# Tuning a minibinder against flagellar FliJ

The target was the flagellar protein FliJ from Thermodesulfobacteriota.

Target sequence: MSIRLLAIELYRAQKKVHTLSDQLENAAIKEKERLRGELRAAEAECRQLRRMIDAQKESAEDRVVFNRFLSGK

Starting binder: SPMYRVRIEVYVFDIFKPPEIREKAEAVLRGLGVEVTTEESDEVITFNTIKPLTMREVMRIINSLKALWRGNKDMANEFEVTEVPPDEQ

Here is the predicted structure of the unmutated complex.
Amino acid sequence: MSIRLLAIELYRAQKKVHTLSDQLENAAIKEKERLRGELRAAEAECRQLRRMIDAQKESAEDRVVFNRFLSGK
Amino acid sequence: SPMYRVRIEVYVFDIFKPPEIREKAEAVLRGLGVEVTTEESDEVITFNTIKPLTMREVMRIINSLKALWRGNKDMANEFEVTEVPPDEQ
Repeated sequence: MSIRLLAIELYRAQKKVHTLSDQLENAAIKEKERLRGELRAAEAECRQLRRMIDAQKESAEDRVVFNRFLSGK
Repeated sequence: SPMYRVRIEVYVFDIFKPPEIREKAEAVLRGLGVEVTTEESDEVITFNTIKPLTMREVMRIINSLKALWRGNKDMANEFEVTEVPPDEQ
């Protein structure tokens, strides 16, 4: 998975964490346990995506793609 | 000598992205005399250089932007360098 796709997925997972945290603070008692479960899953997703990004950044020295022009004959 | 254009993608891994991120990247490019078009989404800021550049200028851009975010876990760069046909320079 490219670092671009990892960045997109992490942004979405972080937004989910933020949304669930807000919902949990305002939730009725009978919904709190469900929301805590969803929040834990979203936080775990964020941690996994961070590990993948960190691994890609450590294994790649330069993130530079070169596209050559080839003249026709 | 071959000339190039650069597509620069700056990824931000923080939903509370401060607006200064784009401003800092633009300041670096402006300090190098590099004109760009800019596209922004929630997770990536994309700059495309306008005028053809030498390889020396390309490397100056790349090295300067890499230095800007050195050690920042919430940032990453990607660069796509494209050779410009001689008749478009």

None of these binders was made or assayed, and every structure and binding effect is a computed prediction.

## Mutant 1: F13L

F13L was predicted to be neutral, so the starting design stayed on as the parent, the best design so far. In a binder loop, Phe13 lay against the target's Ile3, Ala7, Leu10 and Ile53. Leucine lost Ile3 but kept the rest, along with backbone hydrogen bonds to target Gln14 and Arg50. A smaller hydrophobic side chain apparently sufficed.

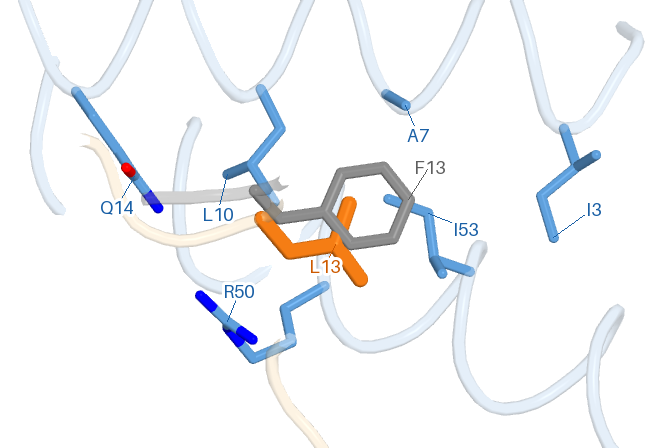
F13L beside target Ile3, Ala7, Leu10 and Ile53, with the old side chain in gray, the new one in orange and target residues in blue. Each close-up shows one of several predicted models, with close polar atoms joined by dashes; a bond that most other predictions lack is treated as absent in the text.

## Mutant 2: I15Q and K66N

Together, I15Q and K66N made a poorer predicted binder and were dropped. Ile15, in the binder's first helix, had touched target Tyr11, Gln14, Lys15 and His18, while Lys66, in the second, formed a salt bridge with target Asp62. The mutant could not be placed reliably. Losing either the hydrophobic surface or the charge may have been responsible.

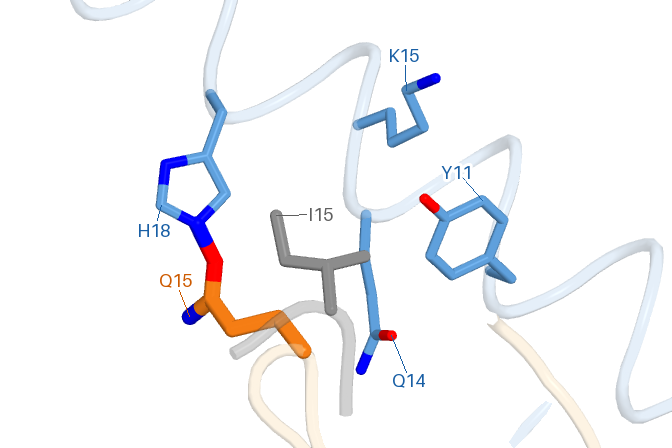
I15Q with target Tyr11, Gln14, Lys15 and His18.

## Mutant 3: K73Q and D74G

The loop edits K73Q and D74G were predicted to diminish binding, and the parent stood. Both original residues had held target Arg50, Lys73 through its backbone and Asp74 through a salt bridge. Glycine removed that negative charge and may have loosened the loop, but the mutant's position was too uncertain to tell.

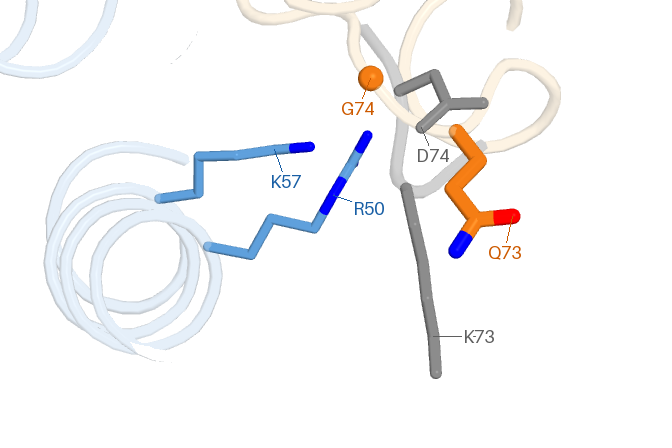
K73Q and D74G near target Arg50 and Lys57.

## Mutant 4: F13Q

With F13Q, the design was less likely to bind, by the model, and was set aside. No dependable bound structure emerged. Since leucine had been tolerated here, the likely problem was a polar amide facing the hydrophobic patch around target Ala7, Leu10 and Ile53, more than the missing ring.

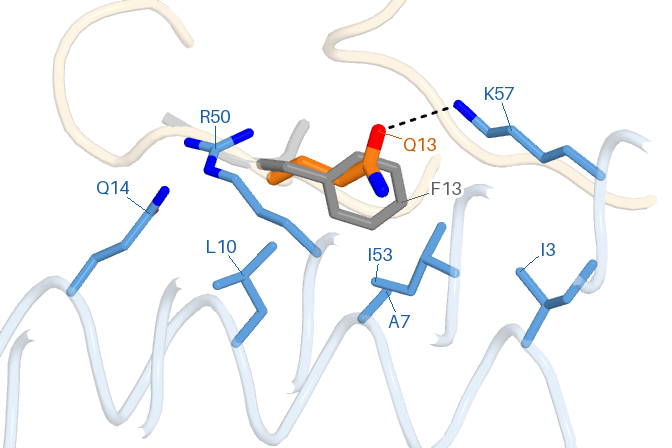
F13Q amid target Ile3, Ala7, Leu10 and Ile53.

## Mutant 5: I15E and E78A

Pairing I15E with E78A left predicted binding about the same, and neither was kept. Glu15 still touched target Tyr11 and Lys15, and it hydrogen-bonded to His18. In the binder's fourth strand, Glu78 had rested against target Ile3 and Arg63, whereas alanine only grazed Arg63. Binder Tyr11 gained a hydrogen bond to target Arg4, while binder Phe13 lost its backbone bonds to the target, so gains and losses may have cancelled.

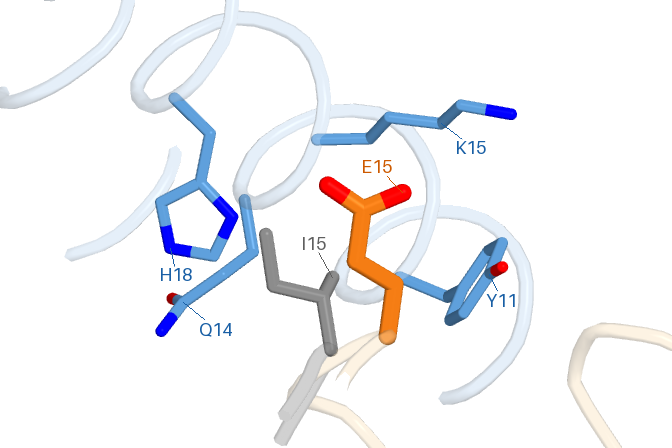
I15E alongside target Tyr11, Gln14, Lys15 and His18.

## Mutant 6: E43G and K73R

E43G and K73R were predicted to boost binding, and this mutant became the parent. Oddly, both loop positions lost contact. Glu43 had lain against target Ile8 and Tyr11, but glycine only brushed Tyr11, and Arg73 lacked the earlier backbone bond to target Arg50.

The gains came elsewhere: binder Asp42 formed a salt bridge with target Arg12, binder Val44 met target Ile8, and binder Phe13 reached target Lys57. Glycine may have let its neighbors settle differently, although neither edit was tried alone.

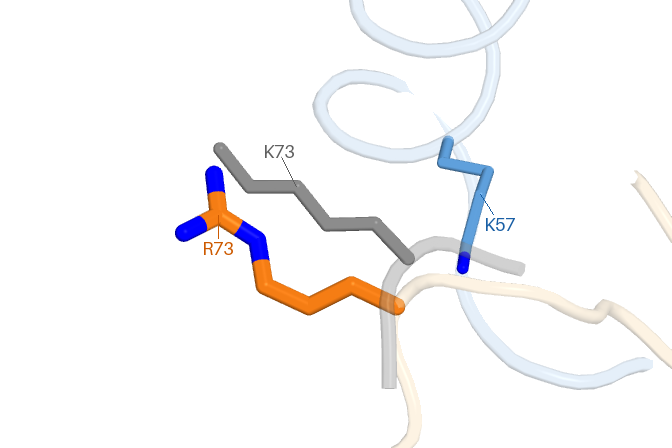
K73R next to target Lys57.

## Mutant 7: G43I and V44Y

The model rated G43I with V44Y as neutral, leaving the parent in place. Ile43 covered target Ala7, Ile8 and Tyr11, far more than glycine had. In the third strand, Tyr44 traded valine's contact with target Ile8 for packing and a hydrogen bond with Arg4. Binder Asp42 lost its salt bridge to target Arg12, perhaps offsetting the added surface.

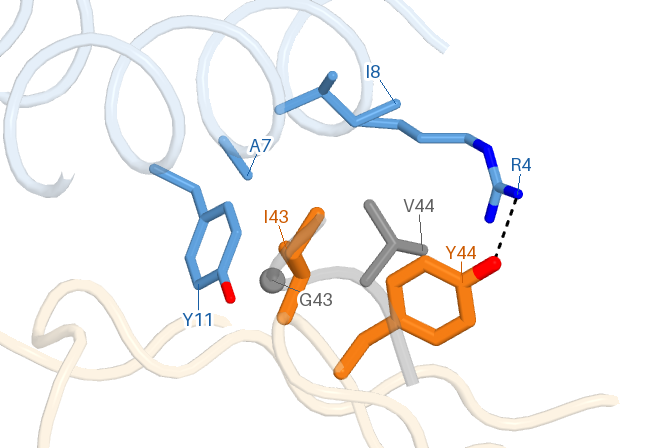
G43I and V44Y facing target Arg4, Ala7, Ile8 and Tyr11.

## Mutant 8: Y11R and D42R

Y11R plus D42R was predicted to be strongly deleterious and was discarded. The binder's Tyr11, in its first strand, had sat against target Ile3, Arg4 and Ala7, and its Asp42 had paired with target Arg12. The mutant had no trustworthy placement, but repulsion is a plausible cause, since both edits put positive charge opposite a helix already bearing arginines.

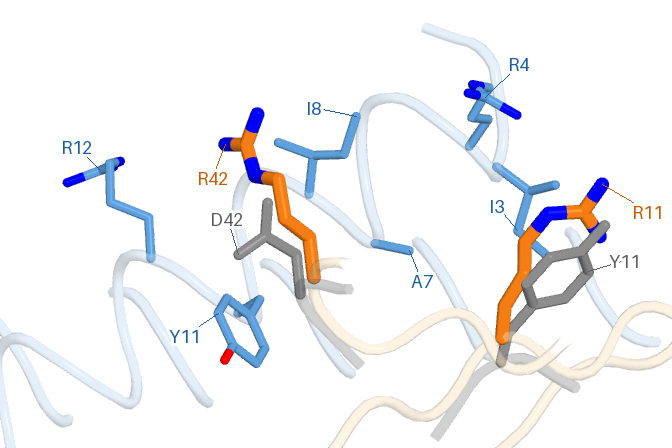
Binder edits Y11R and D42R with target Ile3, Arg4, Ala7, Ile8, Tyr11 and Arg12.

## Mutant 9: D42W and F79I

Predicted binding hardly moved with D42W and F79I, so the parent was retained. Trp42 gave up the salt bridge but spread across target Ile8, Tyr11 and Arg12, possibly an even trade. In the fourth strand, Ile79 preserved phenylalanine's contact with target Val64 and its backbone hydrogen bonds to Arg63 and Val65. Such strand pairing runs through the main chain and should not need an aromatic ring.

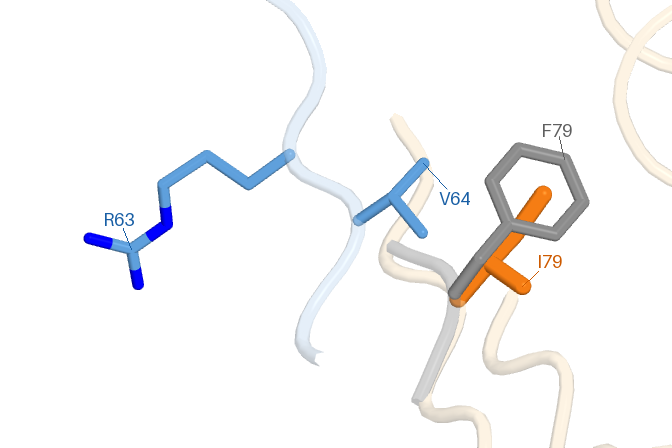
F79I opposite target Arg63 and Val64.

## Mutant 10: I15V

I15V was neither a better nor a poorer predicted binder and was not adopted. The shorter valine no longer reached target Lys15 or His18, but it still touched Tyr11 and Gln14 and kept the backbone bond to Gln14. The outer contacts therefore seemed dispensable.

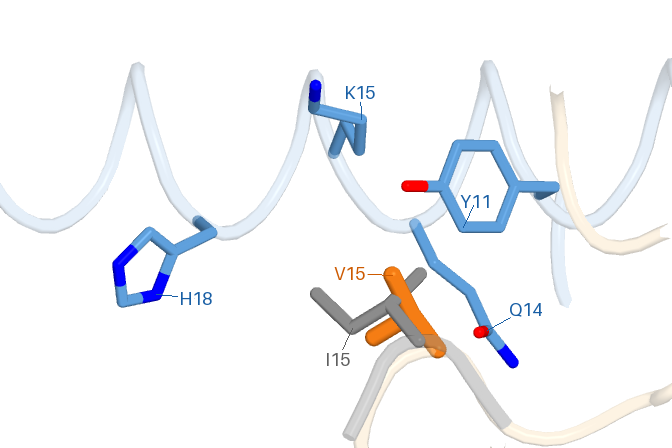
I15V near target Tyr11, Gln14, Lys15 and His18.

## Mutant 11: W69A

W69A was predicted to boost binding greatly and was carried forward. Trp69, in the binder's second helix, had made no consistent contact with the target, whereas Ala69 formed a backbone hydrogen bond to target Lys57. Binder Lys66 also gained a salt bridge to target Glu61, and binder Arg73 settled against target Arg50, although some contacts, including the bridge to target Arg12, were lost. Removing the bulky ring probably let this side of the binder fit more closely.

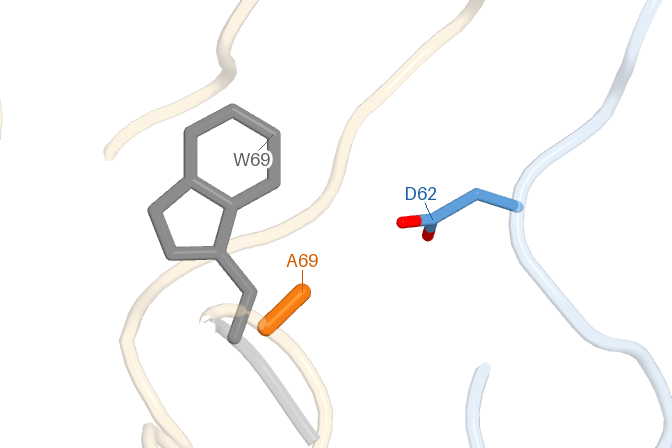
W69A near target Asp62, with the old binder laid onto the new pose.

## Mutant 12: A69H

A69H made the design less likely to bind, by the model, so alanine stayed. Histidine only skimmed target Lys57 and Asp62, without alanine's backbone bond. Binder Lys66 lost its bridge to target Glu61, and binder Asn77 lost a hydrogen bond and packing with target Asp62. With both rings faring worse than alanine, the position appeared short of room.

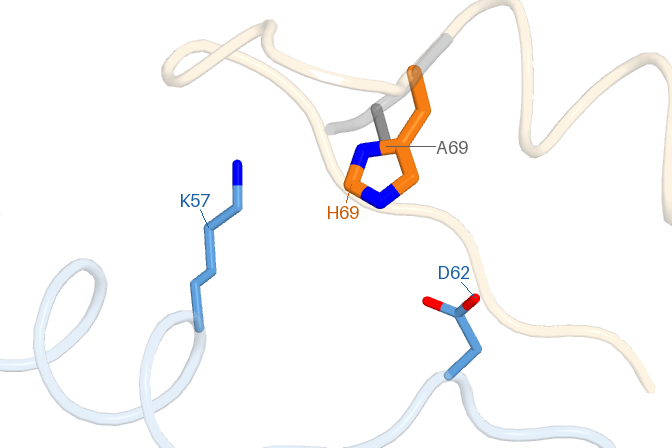
A69H beside target Lys57 and Asp62.

## Mutant 13: I15E

On its own, I15E was predicted to be deleterious and was rejected. Glutamate kept isoleucine's contacts with target Tyr11 and Gln14 and added hydrogen bonds to His18 and the Lys15 backbone, so the contacts did not explain the result. Partly burying a charge may have carried a cost. The same edit had looked neutral in mutant 5, but with E78A and a different parent.

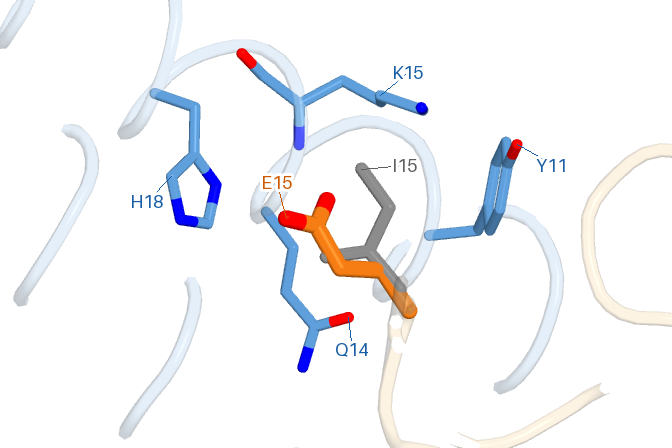
I15E among target Tyr11, Gln14, Lys15 and His18.

## Mutant 14: D14S and I15R

Combining D14S with I15R gave a poorer predicted binder, and the parent remained. Loop position 14 scarcely met target Gln14 as either aspartate or serine. Arg15 held on to Gln14 but lost isoleucine's packing with target Tyr11 and Lys15. That loss is the more visible explanation, though an effect of serine on the loop cannot be excluded.

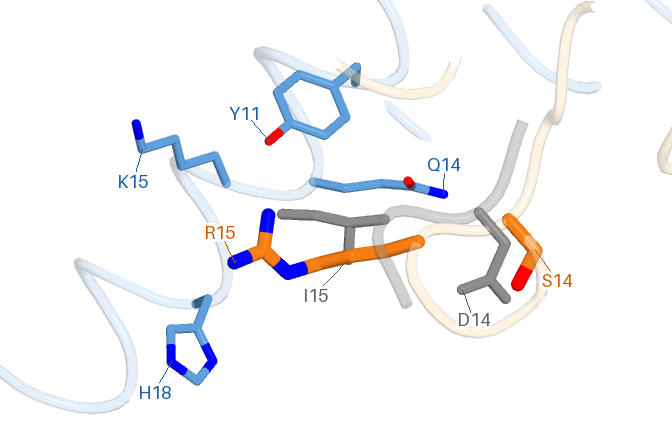
D14S and I15R with target Tyr11, Gln14, Lys15 and His18.

## Mutant 15: T82R

T82R was predicted to diminish binding sharply and went no further. In the fourth strand, Thr82 had rested on target Asn67, whereas arginine brought a positive charge close to target Arg68. The binder shifted, losing contacts as distant as that between its Ile15 and target Lys15, as well as the bridge to target Glu61. Repulsion probably drove the move, and new contacts with target Phe69 did not compensate.

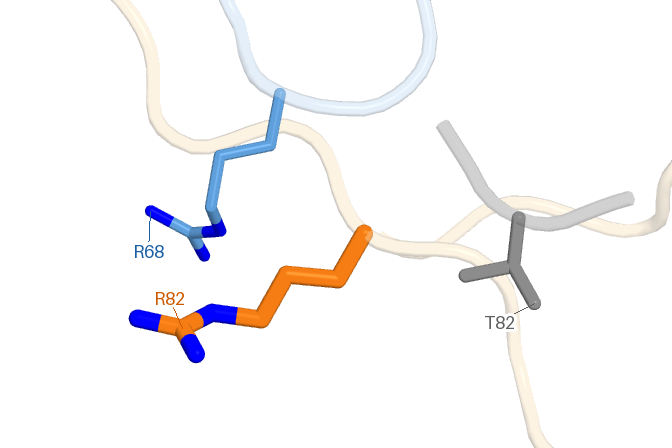
T82R near target Arg68, with the old binder laid onto the new pose.

## Mutant 16: P18I and D42E

P18I with D42E was predicted to be beneficial, and both edits entered the parent. In the first helix, Pro18 had lacked a stable target contact, but isoleucine reached target Tyr11. Asp42 had touched only that tyrosine, while the longer glutamate also met target Ile8 and restored the salt bridge to Arg12. Binder Val44 regained target Ile8, though binder Ala69 lost its backbone bond to target Lys57. Either edit, or both, could account for the gain.

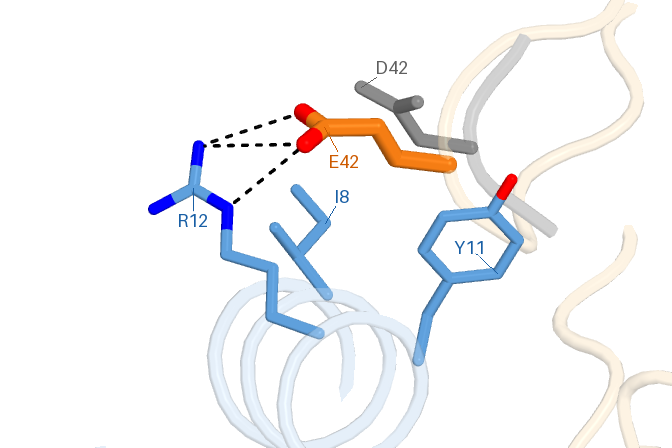
D42E facing target Ile8, Tyr11 and Arg12.

## Mutant 17: R73D

The charge reversal R73D was predicted to be neutral, and arginine was retained. Arg73 had formed a salt bridge with target Asp54 but also sat near the positive Arg50. Aspartate removed both the attraction and the repulsion while preserving backbone bonds to target Arg50 and Lys57, suggesting that the main chain mattered most here.

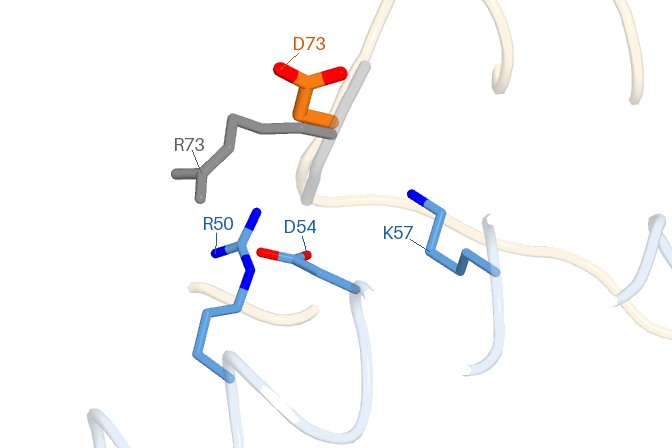
R73D alongside target Arg50, Asp54 and Lys57.

## Mutant 18: F13K and K66D

With F13K and K66D, the design was far less likely to bind, by the model, and both were dropped. Lys13 found a salt bridge to target Asp54, but it lost phenylalanine's contacts with Ile3 and Ala7 and lay near the like-charged Arg50. Asp66 surrendered lysine's contacts with target Glu61 and Asp62, as might be expected of an acid facing acids. Both changes looked unfavorable, and their shares could not be separated.

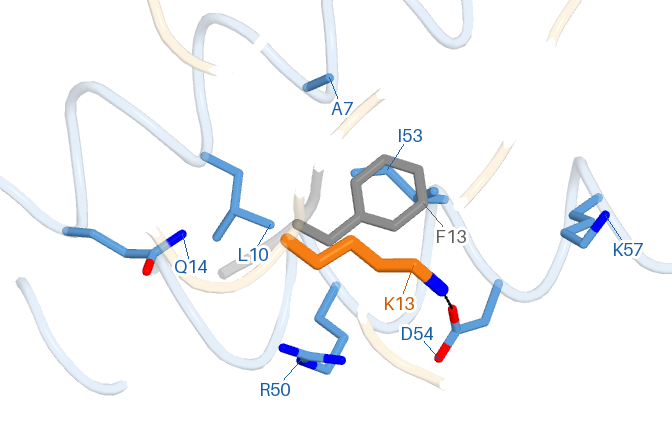
F13K among target Ala7, Leu10, Arg50, Ile53 and Asp54.

## What FliJ wants from a binder

The best design overall was mutant 16, a far better predicted binder than the start, carrying P18I, D42E, E43G, W69A and K73R.

Final binder: SPMYRVRIEVYVFDIFKIPEIREKAEAVLRGLGVEVTTEESEGVITFNTIKPLTMREVMRIINSLKALARGNRDMANEFEVTEVPPDEQ

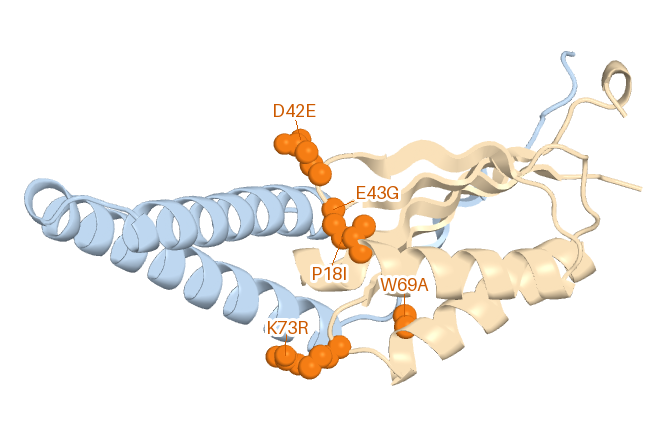
The final complex, with the target in pale blue, the binder in pale orange and side chains that differ from the start as orange spheres.

Against the target's helices, the predictions favored hydrophobic side chains. Binder position 13 accepted phenylalanine or leucine on the patch around target Ala7, Leu10 and Ile53, and position 15 accepted isoleucine or valine beside target Tyr11. Most mutants with polar or charged residues at these sites fared worse. Binder Ile18 and Glu42 were favored as a pair, adding packing and an acid opposite target Arg12.

The modelled interface also rested on strand pairing, with binder Phe79, Val81 and Glu83 bonded backbone to backbone with target Arg63, Val65 and Asn67. Isoleucine appeared to serve at 79 as well. Between these two regions, the predictions favored a small residue at binder position 69 and tolerated either charge at 73. The best design also kept Lys66 opposite target Glu61 and Asp74 opposite target Arg50, though those positions were only changed alongside other edits.

The predictions argued against bulk at binder position 69, even from a side chain that scarcely touched the target. They also warned against new like charges: each of the steepest predicted losses introduced a charge facing its own kind, around target Arg4 and Arg12, at Arg68, or at Arg50 and the acidic Glu61 and Asp62.